# Editing a minibinder against a DUF86 protein

The target is a DUF86 domain-containing protein from Thermoproteaceae. Its binding site is a mostly helical surface with a short stretch of loop, and the binder, 64 residues long, meets it with two helices.

Target sequence: MGKIESLISLVKRNVETLDGLVKRHGARGIVEDYVLLNAALHLMQVAIQALIDAASRLAAEAGAEPPAKYSDIPRALAQLGVLEADEAALLRRTIGFRNVVVHGYGALDLGLVTEILDRGLYWDLLKLASRIYAGAVKRGIDP

Starting binder: MTKEEREERLLELFERLEKLDERLAVVYPRVEANGNPEDVAELMRLFKKMREVFIEIDEIFEEQ

A model of the two together, with the target as the first chain:
Amino acid sequence: MGKIESLISLVKRNVETLDGLVKRHGARGIVEDYVLLNAALHLMQVAIQALIDAASRLAAEAGAEPPAKYSDIPRALAQLGVLEADEAALLRRTIGFRNVVVHGYGALDLGLVTEILDRGLYWDLLKLASRIYAGAVKRGIDP
Amino acid sequence: MTKEEREERLLELFERLEKLDERLAVVYPRVEANGNPEDVAELMRLFKKMREVFIEIDEIFEEQ
Repeated sequence: MGKIESLISLVKRNVETLDGLVKRHGARGIVEDYVLLNAALHLMQVAIQALIDAASRLAAEAGAEPPAKYSDIPRALAQLGVLEADEAALLRRTIGFRNVVVHGYGALDLGLVTEILDRGLYWDLLKLASRIYAGAVKRGIDP
Repeated sequence: MTKEEREERLLELFERLEKLDERLAVVYPRVEANGNPEDVAELMRLFKKMREVFIEIDEIFEEQ
């Protein structure tokens, strides 16, 4: 299994695990329970980090300049035609959310977390992951 | 840091993250099922370790 394919599998596993948690407890039940909230946040963080690494690897292997920072990745993939403009914007917002969770945990907007869980927005991570996988396959890069 | 050193460090960090995620997948169902204080403590310790990995990854990506 190639490195990008392995990272996409990690995204899938964490997104599906998170969905199971949401189905059993509901978004409100998760956010109101300190332990469940932390589990949900870490499942999302792992999925997002795997997605970012897969995206970065594809950008570098496809001949684009290697991204030096997170903000370069969505533009690089859009320039390569891997992501449409709206998908690149989604990845940019995803990176922004991830940065808040990692660095600003105490300032985390629980209303936003509730919305993500309640509306199933975490499935967007797998949508982006499948676009990256398809981009790698199309280019003959080690998916 | 050289390009090769950066890639090697990131590979190490992602391997640690993957192992922590695997342990989290074992522990959190036990916490969900019964809330055993020892399992809760282990889960919190895993969260702390994962946060440390995320911060280290950010430091590499934020270097210019």

All structures here, and all verdicts on whether an edit helps, harms or leaves binding alone, come from computation rather than measurement. Each mutant is built from and compared with the reference, the best design so far. Edits always name binder residues.

## D21N

Q: In helix 1, D21 forms a salt bridge with target R13, hydrogen-bonds to N14 and rests against V46. What does removing its charge do?

A: Predicted affinity rises sharply, and this mutant becomes the reference. N21 gives up the salt bridge but keeps the other two contacts. Binder L24 now packs against target L43, and binder R51 bonds to the backbone of target V101. A neutral amide is probably easier than a carboxylate to bury beside a valine.

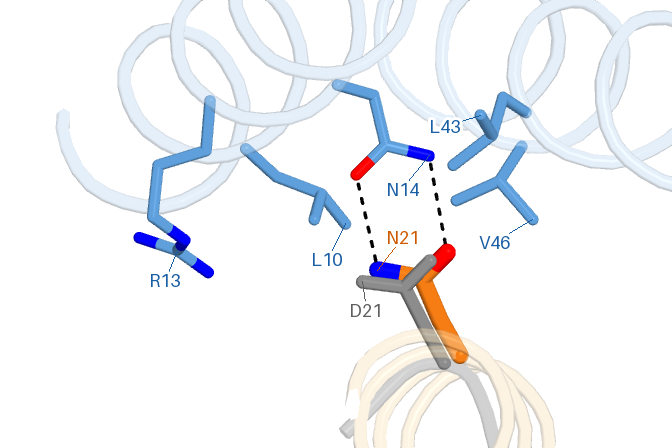
D21N near target R13, N14 and V46, with the old side chain in gray, the new one in orange and target residues in blue. Throughout, dashed lines are the polar contacts of just the one model drawn; only those that persist from model to model count as bonds in the text.

## V31I

Q: V31, in helix 1, only grazes target V35. Does an extra carbon matter?

A: Predicted binding is essentially unchanged, so V31 stays. I31 finds no lasting contact, and binder R6 loses a hydrogen bond to the backbone of target A68. The position seems peripheral.

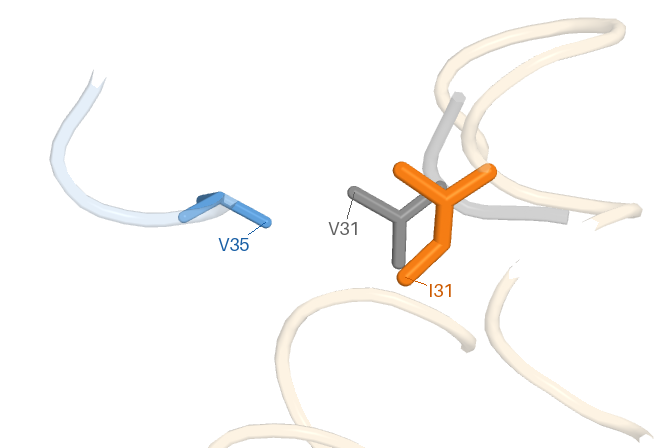
V31I beside target V35.

## L24A

Q: L24, also in helix 1, packs against target L43. What happens when it shrinks to alanine?

A: The mutant scores level with the reference, which keeps L24. A24 has no steady partner, and binder Y28 loses its packing on target L21. Apparently neither contact is essential.

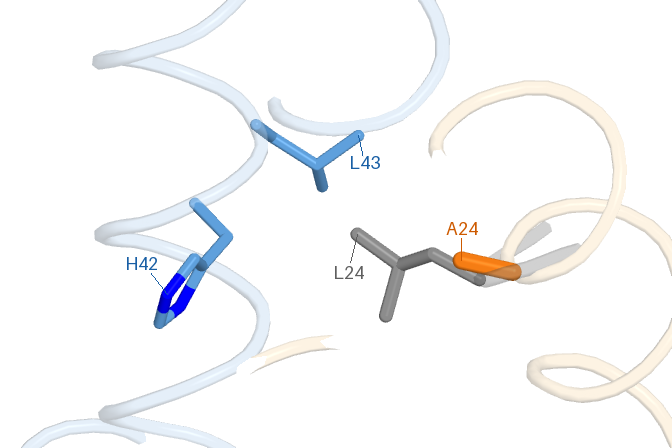
L24A with target H42 and L43.

## I55H + D58F

Q: In helix 2, I55 brushes target V102 and H103. D58 hydrogen-bonds to target Y70 and H103, lies against H103 and forms a salt bridge with R98. How do two rings fare here?

A: Predicted binding is far weaker, and both edits are dropped. The model cannot place the binder reliably, so there are no new contacts to read. Phenylalanine cannot supply the polar bonds of D58, a plausible cause, but I55H may contribute.

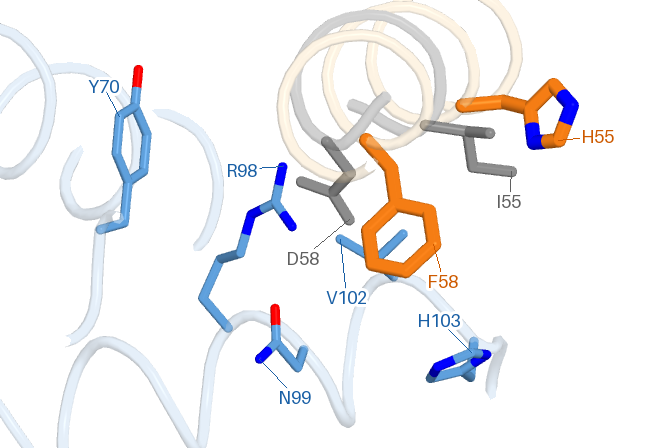
I55H + D58F among target Y70, R98, V102 and H103.

## F54L

Q: F54, in helix 2, lies against target Q45, V46, Q49 and V102, and its backbone bonds to R98. What does leucine do in its place?

A: Predicted affinity falls, so F54 remains. L54 retains three packing partners but loses V46 and the backbone bond, and binder R6 lets go of target A68. The shorter, branched side chain probably fills this space less well.

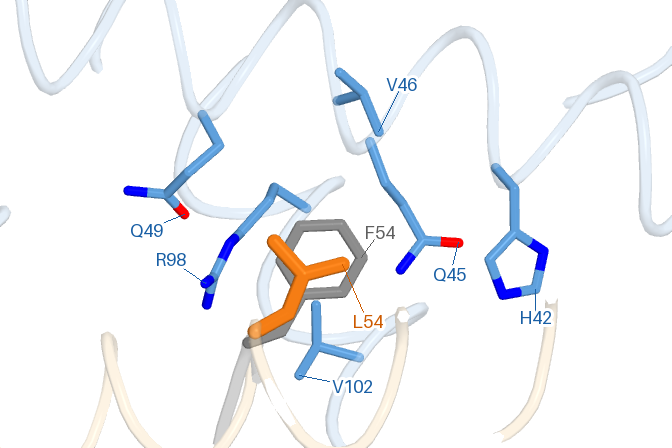
F54L with target Q45, V46, Q49, R98 and V102.

## E22D

Q: E22, in helix 1, has no lasting contact with the target. Does shortening it make a difference?

A: The predicted effect is positive, and E22D joins the reference. D22 just reaches target R13 and binder L11 gains packing on target K3, while the bond from binder R6 to target A68 is lost. These small shifts do not clearly explain the gain.

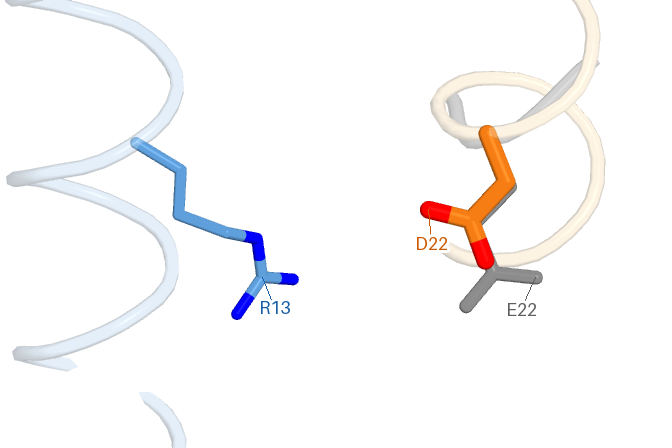
E22D near target R13.

## E32R

Q: E32, in helix 1, forms a salt bridge with target R24 and both packs against and hydrogen-bonds to H25. What follows from reversing its charge?

A: The mutant scores far below the reference and is discarded. No dependable binding arrangement emerges. An arginine facing target R24 would turn attraction into repulsion, which likely accounts for the drop.

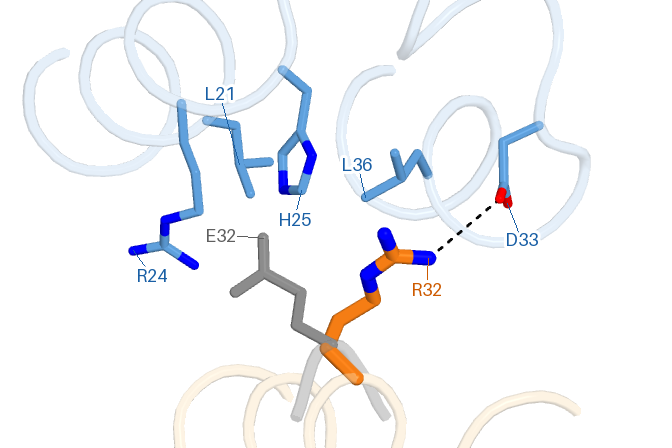
E32R with target L21, R24 and H25.

## E7L + I55M

Q: E7, in helix 1, forms a salt bridge with target R57, while I55 skims target V102. What is the effect of this hydrophobic pair?

A: The mutant is predicted to bind more weakly, and neither edit is kept. M55 packs against target H103, but binder L7 has no steady partner. The contacts from binder L11 to target K3 and from the F54 backbone to target R98 also disappear. The lost salt bridge is a likely cost, though the edits are not tested separately.

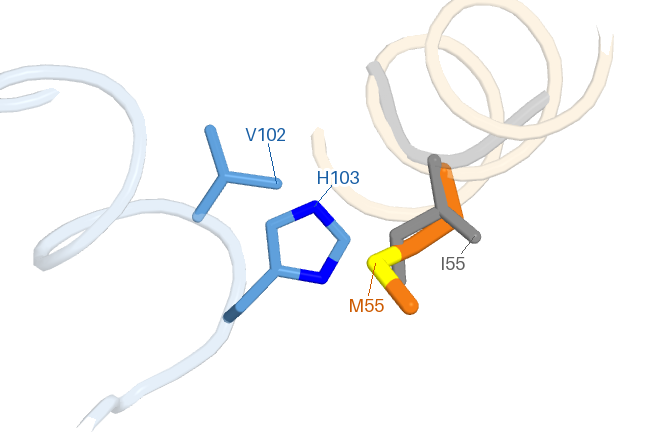
I55M beside target V102 and H103.

## F47L + F54L

Q: F47, in helix 2, packs against target N38, A39 and H42, with a backbone bond to H42. F54 covers target Q45, V46, Q49 and V102 and bonds to R98. What if both become leucine?

A: Predicted affinity falls steeply, and the reference stands. The binder's placement becomes too uncertain to assign contacts. F54L alone costs less in an earlier reference, suggesting that removing the second ring compounds the loss.

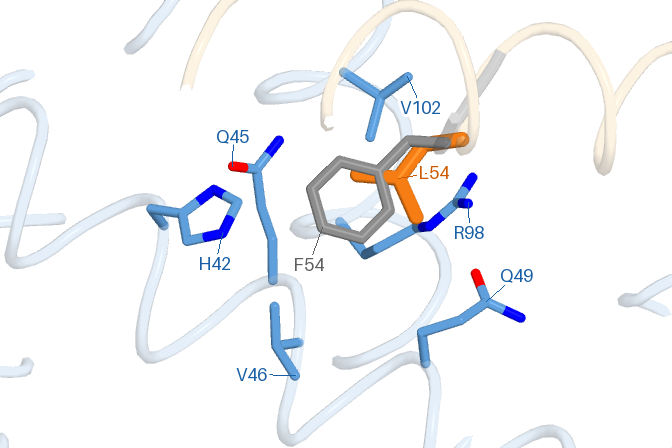
F54L facing target Q45, V46, Q49 and V102.

## Y28E

Q: Y28, in helix 1, packs against target T17 and L21 and hydrogen-bonds to R24. How does an acid compare?

A: Predicted binding holds about steady, and the edit is not adopted. E28 exchanges those contacts for a salt bridge with target R24, and the F54 backbone bond to target R98 is lost. The new charge pair may roughly offset the missing packing.

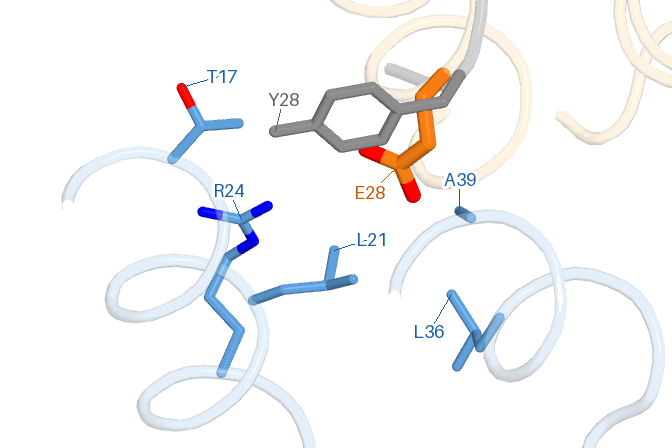
Y28E with target T17, L21 and R24.

## F14H + F47I

Q: F14, in helix 1, nestles among target L7, L10, Q49, A50 and D53, while F47 meets target N38, A39 and H42. What do histidine and isoleucine make of these sites?

A: Predicted binding is weaker, so both phenylalanines stay. H14 touches only target D53, to which it hydrogen-bonds. I47 loses target A39 and the backbone bond to H42. Binder M44 picks up target N38, but F54 loses its bond to target R98. Reduced packing at either edited position could be responsible.

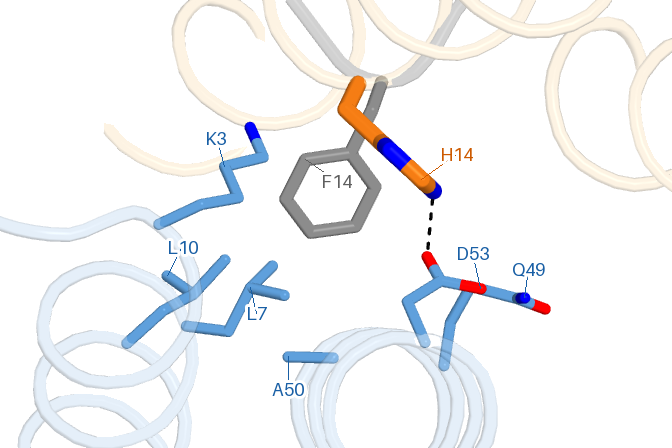
F14H among target L7, L10, Q49, A50 and D53.

## D22N

Q: D22 makes only glancing contact with target R13. Does its charge matter?

A: The predicted effect is neutral, and D22 is retained. N22 hydrogen-bonds to R13, while binder L11 slips off target K3. Since aspartate and asparagine do about equally well, their short length may matter more than charge.

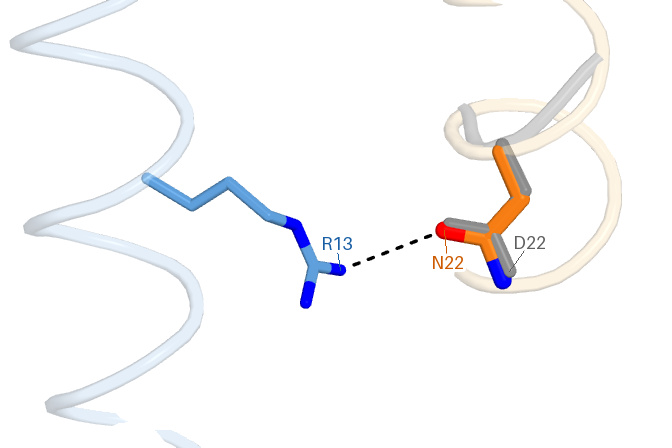
D22N next to target R13.

## F61Y

Q: F61, near the end of helix 2, packs against target S56 and Y70. What does adding a hydroxyl do?

A: Predicted binding is stronger, and Y61 enters the reference. It keeps both partners, adds target I52 and hydrogen-bonds to target D53, although binder R51 loses its bond to target V101. Tyrosine likely suits a site that offers both a packing surface and a carboxylate.

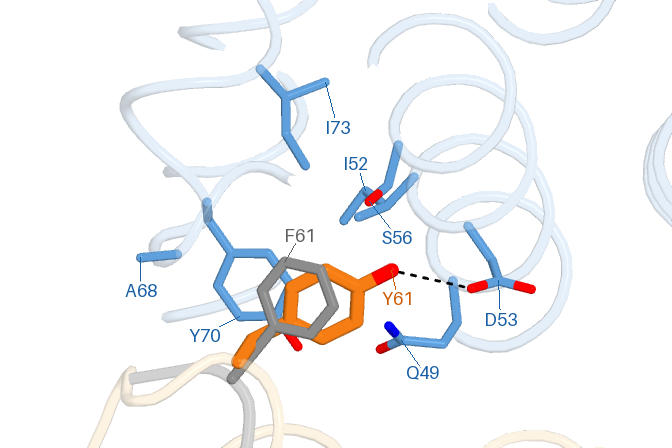
F61Y with target I52, D53, S56 and Y70.

## Y28L + M44Q

Q: Y28 contacts target T17, L21 and R24, and M44, in helix 2, packs against target Y34 and V35. How does this pair of edits fare?

A: The mutant scores above the reference and replaces it. L28 packs against target L21 and A39, while Q44 only brushes Y34 and V35. Leucine may fit its nonpolar patch well, and glutamine may suit an exposed edge, but neither edit can be credited alone.

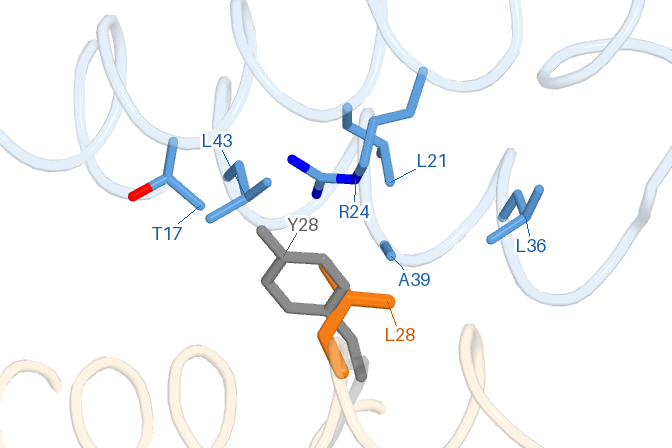
Y28L with target T17, L21, R24 and A39.

## F47L + F54M

Q: F47 still meets target N38, A39 and H42, and F54 now rests on target Q45, V46 and V102. What happens with leucine and methionine?

A: The predicted effect is negative, and both edits are set aside. L47 keeps the same partners. M54 trades target V46 for Q49 and gains a backbone bond to R98. Elsewhere, binder M50 loses target H42 and binder Y61 loses target I52. Smaller side chains may fit less snugly even when their neighbors change little.

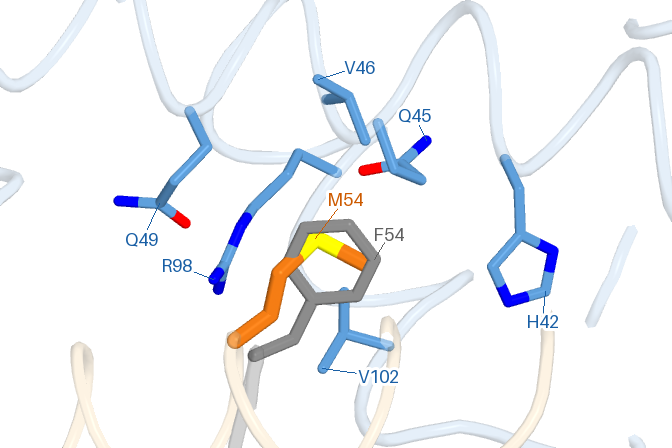
F54M with target Q45, V46, Q49, R98 and V102.

## A25I + F54M

Q: A25, in helix 1, has no steady target partner, while F54 packs against target Q45, V46 and V102. What does this combination do?

A: Predicted affinity barely moves, and the reference is unchanged. M54 keeps all three partners, I25 packs against target R13, and binder D22 forms a salt bridge with that arginine. Methionine may be an adequate substitute, which would implicate F47L in the previous mutant, but A25I could be masking a cost.

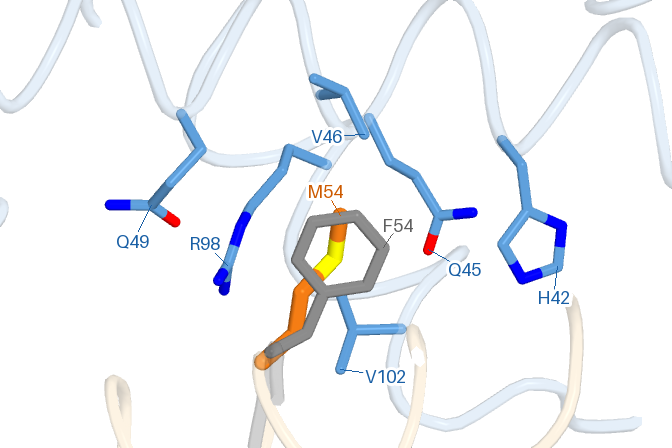
F54M beside target Q45, V46 and V102.

## What this target wants

The best design carries D21N + E22D + Y28L + M44Q + F61Y. It is predicted to bind far more tightly than the starting binder, and its interface is modelled with confidence.

Final binder: MTKEEREERLLELFERLEKLNDRLAVVLPRVEANGNPEDVAELQRLFKKMREVFIEIDEIYEEQ

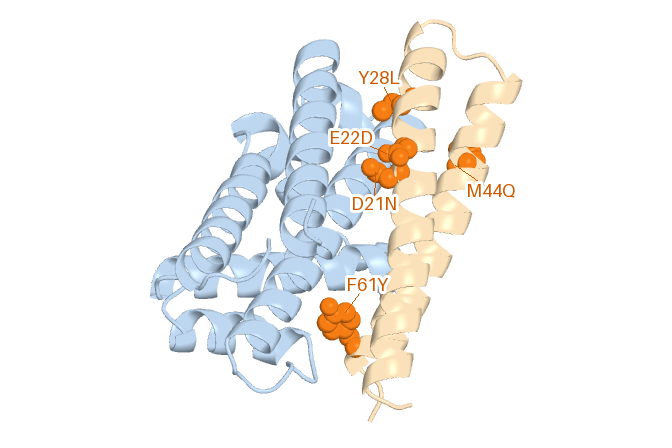
The whole final complex, with the target in pale blue, the binder in pale orange and side chains that differ from the start as orange spheres.

The predictions favor large hydrophobic side chains at the core: F14 against target L7, Q49 and A50, F47 against target N38, A39 and H42, and F54 against target Q45, V46 and V102. Leucine at 54 is unfavorable, though methionine may serve. The evidence for F14 and F47 comes only from paired edits.

Among polar groups, they favor a neutral asparagine at 21 facing target N14, a short side chain at 22, and a tyrosine at 61 that reaches target D53. L28 and Q44 are favored as a pair, while binder positions 24 and 31 tolerate the edits tried.

The predictions also favor keeping binder E32 opposite target R24 and, with less direct evidence, binder D58 opposite target R98 and binder E7 opposite target R57. They argue against a positive charge at 32, hydrophobic replacements for the other two acids, and leucine at both 47 and 54.